User: Here is the target, a phosphohydrolase from Alphaproteobacteria: MTRSDREYPDRPWVGVGVVVWQGDRVLLIQRGKPPRMGQWGIPGGAQTVGETLFQAATREVLEETGLTVEPKAVITALDSIHHDADGQTQFHYTLVEVLAECPAGDPIAADDALDARWMTLDQVADIVEWGETLRVIELSSALRV

And here is the starting minibinder: MKKVTNQQFINILIDEAFELGIKDPTYKEMRKIVDKLKEKYDVEDEKKVYSLEFLDEFALKLELAYGRR

Predicted starting complex, target first:
Amino acid sequence: MTRSDREYPDRPWVGVGVVVWQGDRVLLIQRGKPPRMGQWGIPGGAQTVGETLFQAATREVLEETGLTVEPKAVITALDSIHHDADGQTQFHYTLVEVLAECPAGDPIAADDALDARWMTLDQVADIVEWGETLRVIELSSALRV
Amino acid sequence: MKKVTNQQFINILIDEAFELGIKDPTYKEMRKIVDKLKEKYDVEDEKKVYSLEFLDEFALKLELAYGRR
Repeated sequence: MTRSDREYPDRPWVGVGVVVWQGDRVLLIQRGKPPRMGQWGIPGGAQTVGETLFQAATREVLEETGLTVEPKAVITALDSIHHDADGQTQFHYTLVEVLAECPAGDPIAADDALDARWMTLDQVADIVEWGETLRVIELSSALRV
Repeated sequence: MKKVTNQQFINILIDEAFELGIKDPTYKEMRKIVDKLKEKYDVEDEKKVYSLEFLDEFALKLELAYGRR
């Protein structure tokens, strides 16, 4: 039986999320499949061995949207810890949120997404349901130069 | 037939989907996996395992198993 190395790990895995700015707009992707199909969020995924955080952020945005971005800073880190029914840690990610800039180009949503768009902060506040995503986007705005 | 809670059943579903290489199942595909494994396990709440909440938890943990966001 083949079980993922990410299930019941002996150490945390690292995931990255990417807040991508183009001017005054932020990149959001609409989920096309479970879980929470139809909801909007930032791109991201697991860091692989041999990648820096910035390399992982660049790769994930490219895979999900076709955009080539310029990573600039780490915004913050979050814990993503999931337990099984017996209280054992089943999945453990440290999520590192990365700020990136994309001066030009429009996203092309990957096959598993319904849409990808550049949105103003007002649009983001109206459409994003998860408060941590909003907080991270707001924090990133302050880090931009 | 082994008795399992709904939460234990999620672990069984994740392991089966991962072993089969199923990455991004639709809700329909997830229900088919549930149907298959209910033949082998006496699940605590048979209706709950088809709920949106349950299937989204299955999908979320499967994404975590594959290292997706």

Where does it sit?

Advisor: The binder has three helices. The first lies against the target's N-terminal residues and the region around A85 and Q90, and the second meets the target's P34–M37 loop. The third runs from that loop to the strand residues H82, F91 and Y93, ending in a short tail. All structures here are models, and the binding outcomes are predicted from them rather than measured. Each mutant is compared with the reference, the best design so far.

User: What does R68→F do in the binder's tail?

Advisor: It is favored by the calculation and becomes the reference. Arginine forms a salt bridge with target D112, whereas phenylalanine lies against target Y93 and L95. An aromatic ring plausibly gains more on these largely nonpolar side chains than a flexible arginine gains from its charge pair.

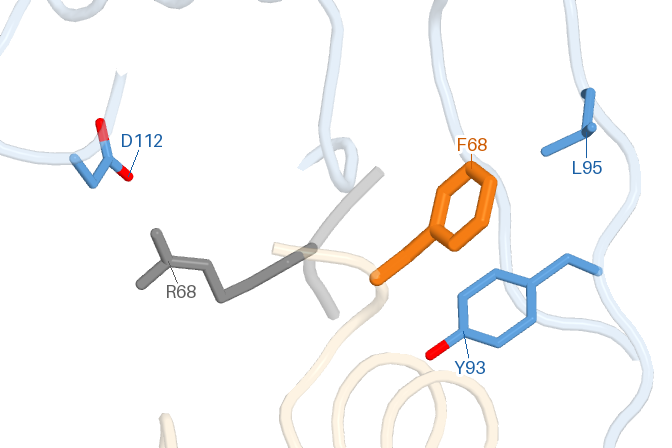
R68→F with target Y93, L95 and D112, showing the old side chain in gray, the new one in orange and target residues in blue. The close-ups each come from a single predicted structure, whose polar contacts are dashed; the discussion ignores those that don't recur across predictions.

User: What about E63→P, in helix 3?

Advisor: The calculation strongly disfavors it. The glutamate pairs with target R31, and with proline there is no reliable model of the complex. Proline removes the charge and lacks the backbone NH that a helix uses, so either could be responsible.

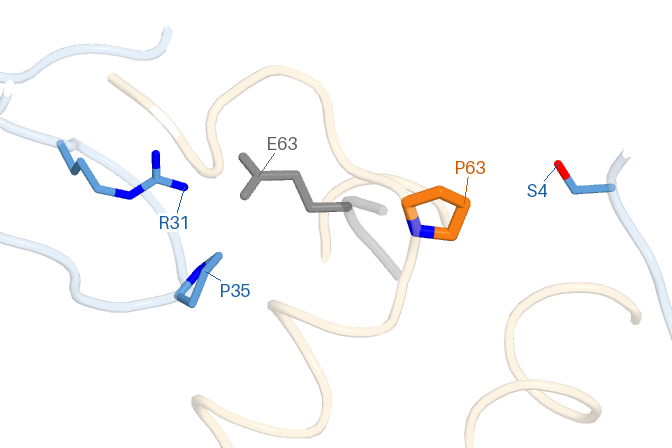
E63→P overlaid on the reference pose, with target S4, R31 and P35.

User: And D56→T, earlier in that helix?

Advisor: This mutant is heavily disfavored. Aspartate rests on target P35 and hydrogen-bonds to the backbone of target R36, while the threonine version finds no convincing placement. A branched, neutral side chain may be a poor substitute for a carboxylate against this loop.

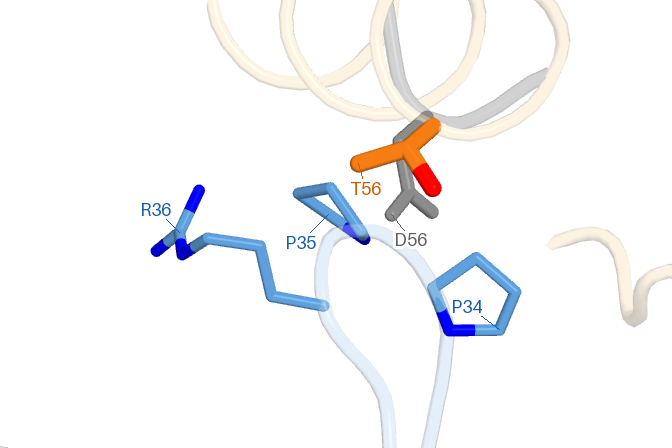
D56→T superimposed on the reference pose, with target P34, P35 and R36.

User: How does I14→L fare in helix 1?

Advisor: It is favored, so the reference now carries R68→F/I14→L. Both side chains only graze target Q90, which leaves the gain unexplained locally. Elsewhere, binder Q8 gains contact with target A85, binder F18 with target E7, and binder E63 with target P35. Leucine suits helices better than isoleucine and might help the binder settle, but that is an inference.

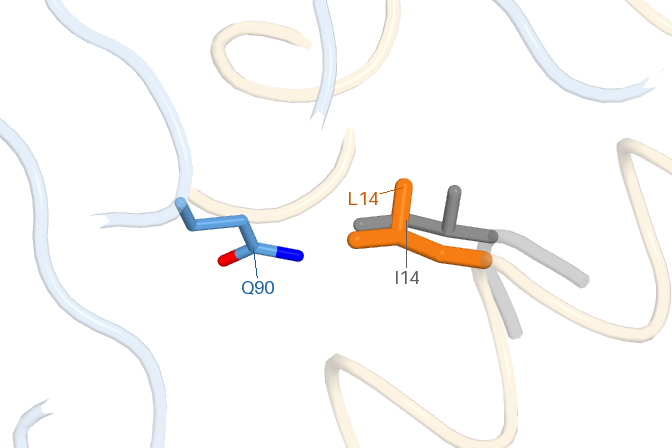
I14→L beside target Q90.

User: What happens with Q7→N, in the same helix?

Advisor: The calculation is indifferent, and the reference stays. Glutamine hydrogen-bonds to the backbone of target D84 and touches target A85. The shorter asparagine keeps only the A85 contact, suggesting that the hydrogen bond is dispensable.

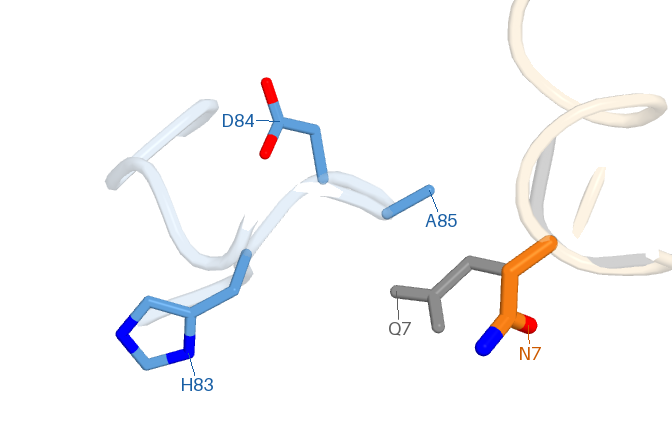
Q7→N with target H83, D84 and A85.

User: How about D56→L?

Advisor: Leucine is strongly disfavored. The aspartate sits against target P35 and R36 and bonds to the R36 backbone, but this mutant cannot be placed with confidence. Leucine has a similar branching shape and no polar atoms in its side chain, so the carboxylate's chemistry seems to matter.

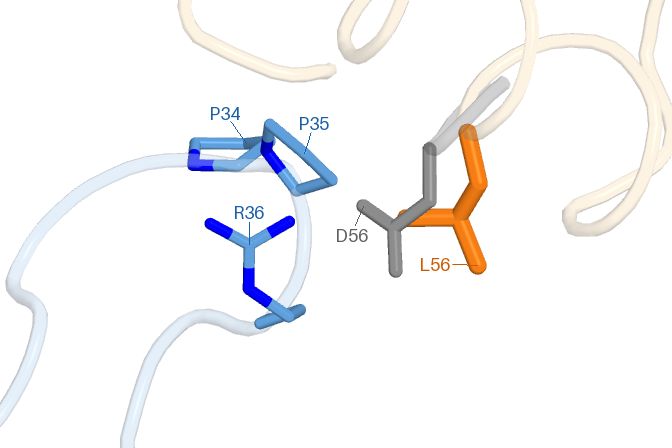
D56→L with target P34, P35 and R36.

User: What does the calculation make of L64→S, near the end of helix 3?

Advisor: It disfavors the edit by a wide margin. Leucine nestles among target H82, F91 and Y93. Serine retains the F91 contact and the binder's backbone hydrogen bond to Y93, but loses the packing against H82 and Y93. This aromatic patch appears to need a substantial nonpolar side chain.

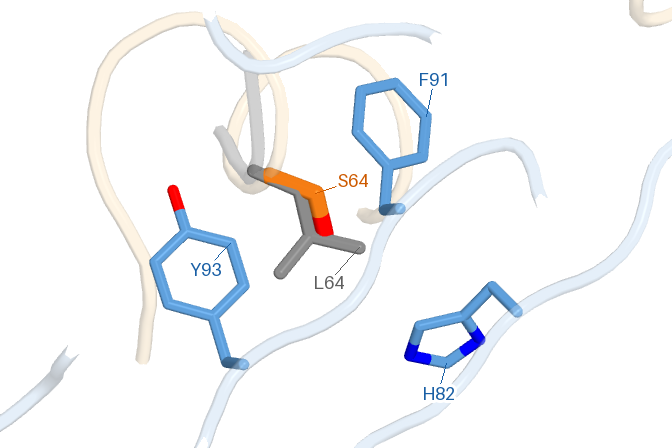
L64→S among target H82, F91 and Y93.

User: And G67→S, at the start of the tail?

Advisor: It is neither favored nor disfavored. Glycine just brushes target R6, and serine adds only a faint touch on target A46. There seems to be room for a small side chain, with little for it to gain.

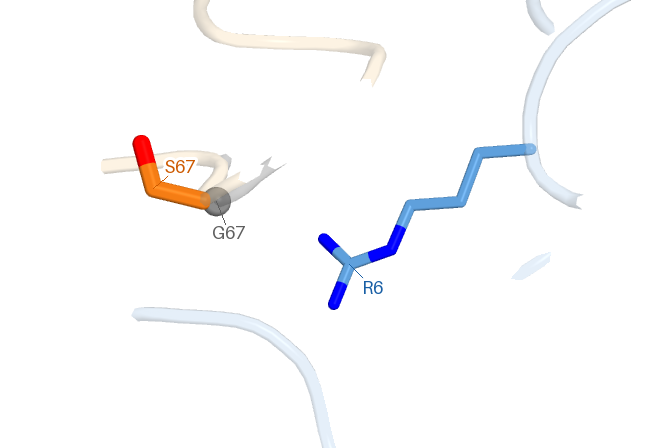
G67→S next to target R6.

User: What comes of F18→Q, in helix 1?

Advisor: The prediction is about the same. Phenylalanine leans on target R3 and E7. Glutamine keeps the R3 contact and hydrogen-bonds to E7 and the backbone of target S4. Meanwhile, binder K61 loses its bond to the backbone of target H83. The gains and losses may balance, and this polar stretch of the target seems to accept either a ring or an amide.

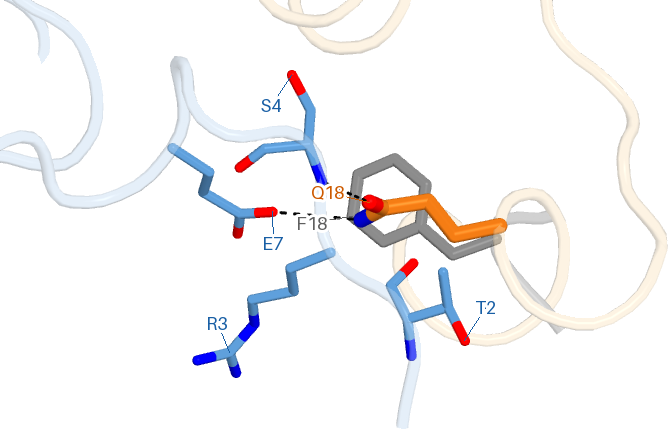
F18→Q with target T2, R3, S4 and E7.

User: Does D24→N, in the loop after helix 1, change anything?

Advisor: The calculation has no real preference. Aspartate lies against target K33 and forms a salt bridge with it, while neutral asparagine hardly reaches it. That charge pair apparently contributes little. Binder F68 also slips off target G15 and L95 without an evident penalty.

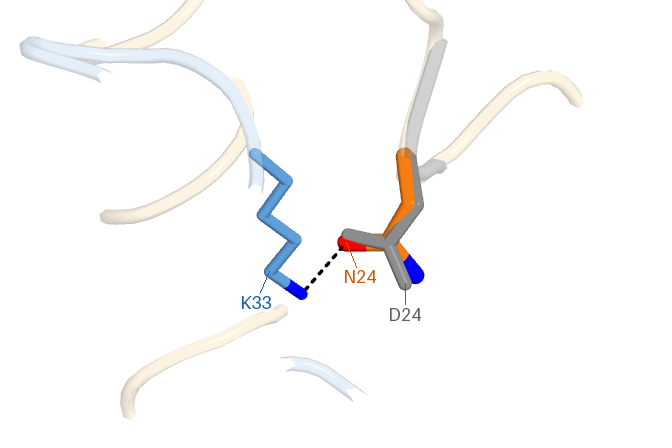
D24→N beside target K33.

User: What about E63→I?

Advisor: It comes out strongly disfavored. Isoleucine still touches target P35, but the salt bridge to target R31 is gone. The binder shifts, and its L60 loses contact with P35. Proline and isoleucine both remove the negative charge, which points to the R31 pairing as important, although both are also less suited to a helix than glutamate.

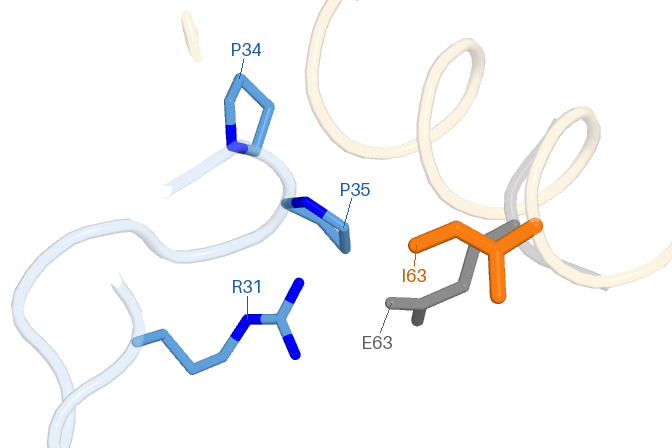
E63→I with target R31, P34 and P35.

User: How does L14→M compare?

Advisor: It is level with the reference, which keeps leucine. Where leucine skims target Q90, the longer methionine reaches target R3, while binder F18 loses target E7. The new contact brings no net predicted benefit, so methionine looks like an acceptable alternative.

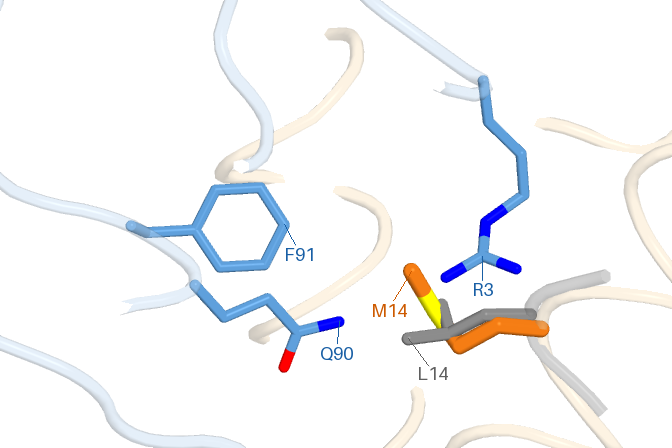
L14→M with target R3, Q90 and F91.

User: And the charge reversal D15→R, next door?

Advisor: This edit is neutral in the calculation. Aspartate forms a salt bridge with target R3. Arginine pairs with target E7 instead, contacts target M1 and hydrogen-bonds to the backbone of target T2. The target's N-terminus offers both charges, which probably lets either residue find a partner.

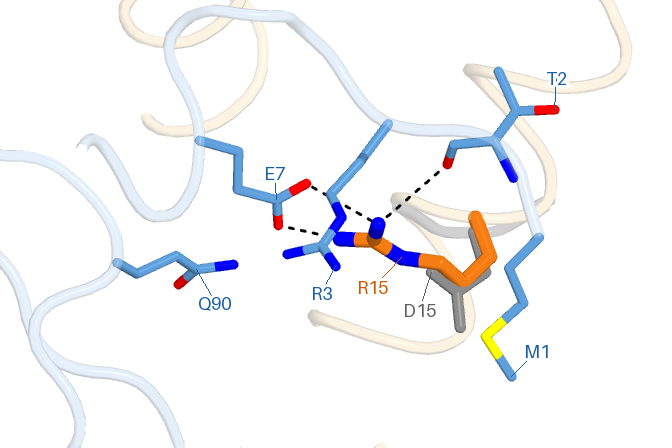
D15→R with target M1, T2, R3 and E7.

User: What does K61→E do in helix 3?

Advisor: The calculation disfavors it sharply. Lysine hydrogen-bonds to target Q90 and the backbone of target H83, and lies along Q90 and F91. Glutamate keeps the Q90 bond and the F91 contact, but loses the H83 bond and the Q90 packing. F18→Q loses that H83 bond at no net cost, so it is unlikely to be the whole explanation. Lysine's length and positive charge, near target D84, may matter as well.

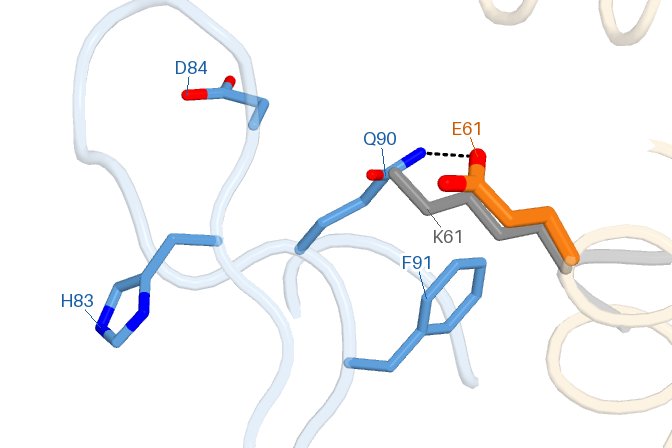
K61→E with target H83, D84, Q90 and F91.

User: What is the outcome for N11→A, in helix 1?

Advisor: There is no appreciable change. Asparagine hydrogen-bonds to target Q90, and alanine makes no persistent contact with the target. The bond may be worth little, or alanine's preference for helices may offset its loss.

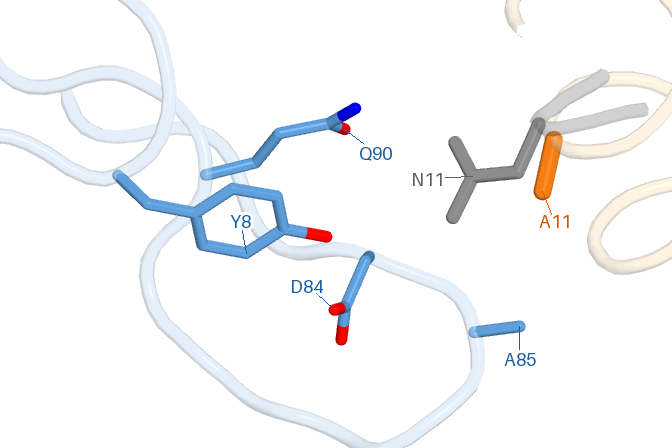
N11→A with target Y8, D84, A85 and Q90.

User: And Y27→V, in helix 2?

Advisor: Valine is disfavored, though less severely than the helix 3 edits. Tyrosine covers target P34 and M37, whereas valine only grazes P34. Aromatic rings stack well on proline and methionine, and valine is probably too short to cover this surface.

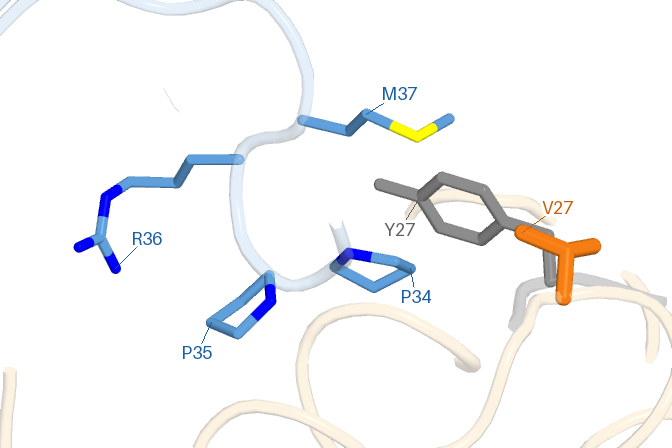
Y27→V with target P34, P35, R36 and M37.

User: How does D24→E do?

Advisor: The calculation rates it much like the reference. Glutamate preserves the salt bridge to target K33 but loses aspartate's packing against it. Taken with the asparagine mutant, this suggests that neither charge nor exact length matters much here.

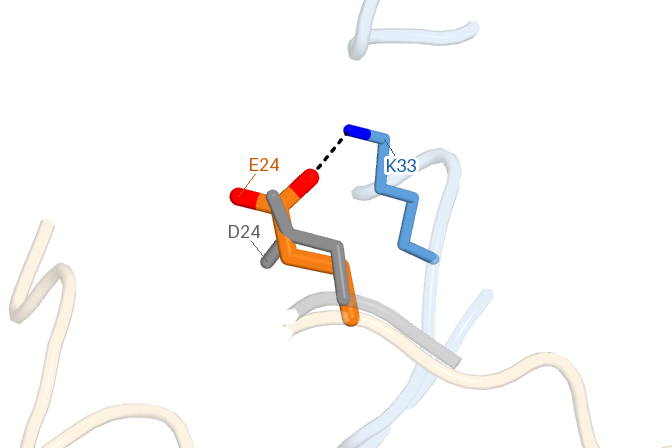
D24→E beside target K33.

User: What about D56→R?

Advisor: It is disfavored by a large margin. Aspartate fits against target P35 and R36 and bonds to the R36 backbone, while the arginine mutant yields no trustworthy complex. Arginine would bring bulk and positive charge toward R36. Since neutral threonine and leucine also fare badly, the likeliest shared cause is the missing carboxylate.

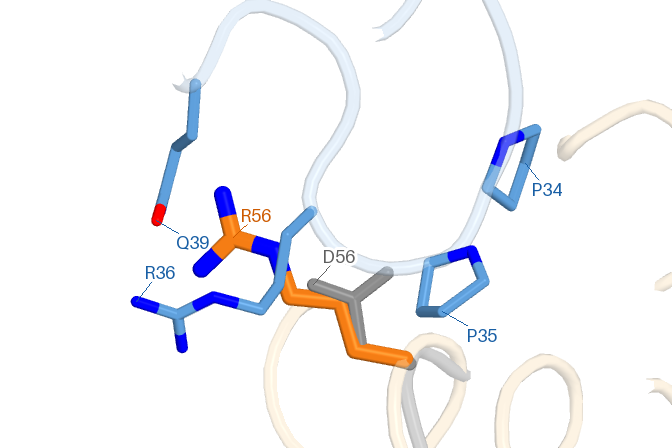
D56→R overlaid on the reference pose, with target P34, P35, R36 and Q39.

User: And G67→P?

Advisor: The prediction hardly moves. Proline presses against target R6 and A46, where glycine has only a slight touch on R6. Binder F68 leaves target G15, Y93 and L95 for A46 and T48. The tail seems to have more than one workable arrangement, so the benefit of F68 may not depend on one particular patch.

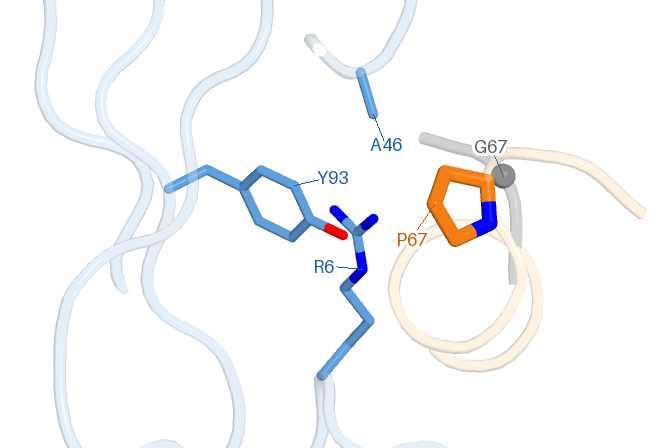
G67→P with target R6, A46 and Y93.

User: Which design is best overall?

Advisor: The reference with R68→F/I14→L, which the calculation strongly favors over the start and models with a confident interface. Its sequence is: MKKVTNQQFINILLDEAFELGIKDPTYKEMRKIVDKLKEKYDVEDEKKVYSLEFLDEFALKLELAYGFR

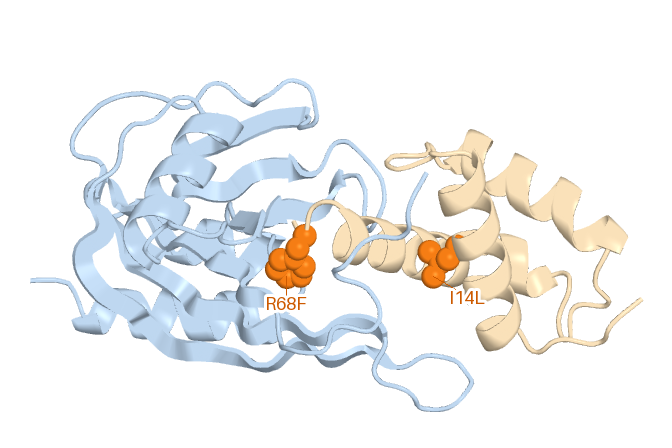
The whole final complex, with the target in pale blue, the binder in pale orange and the side chains that differ from the start as orange spheres.

User: What does this target want from a binder?

Advisor: The predictions put most of the weight on binder helix 3. They favor aspartate at 56 against the target's P35–R36 loop, glutamate at 63 paired with target R31, and lysine at 61 reaching target H83, Q90 and F91. At 64 they favor a bulky nonpolar residue, leucine, among target H82, F91 and Y93.

Around that core, they favor a large ring at binder position 27 over target P34 and M37, and phenylalanine over arginine at 68. Leucine is preferred to isoleucine at 14, with methionine about as good, for reasons the contacts leave unclear. Binder positions 7, 11, 15, 18, 24 and 67 tolerate the substitutions tried, and changing their hydrogen bonds or salt bridges has little predicted effect.

The edits to avoid, according to the calculation, are those that remove the carboxylate at 56 or 63, reverse the charge at 61, or shrink the side chain at 64 or 27.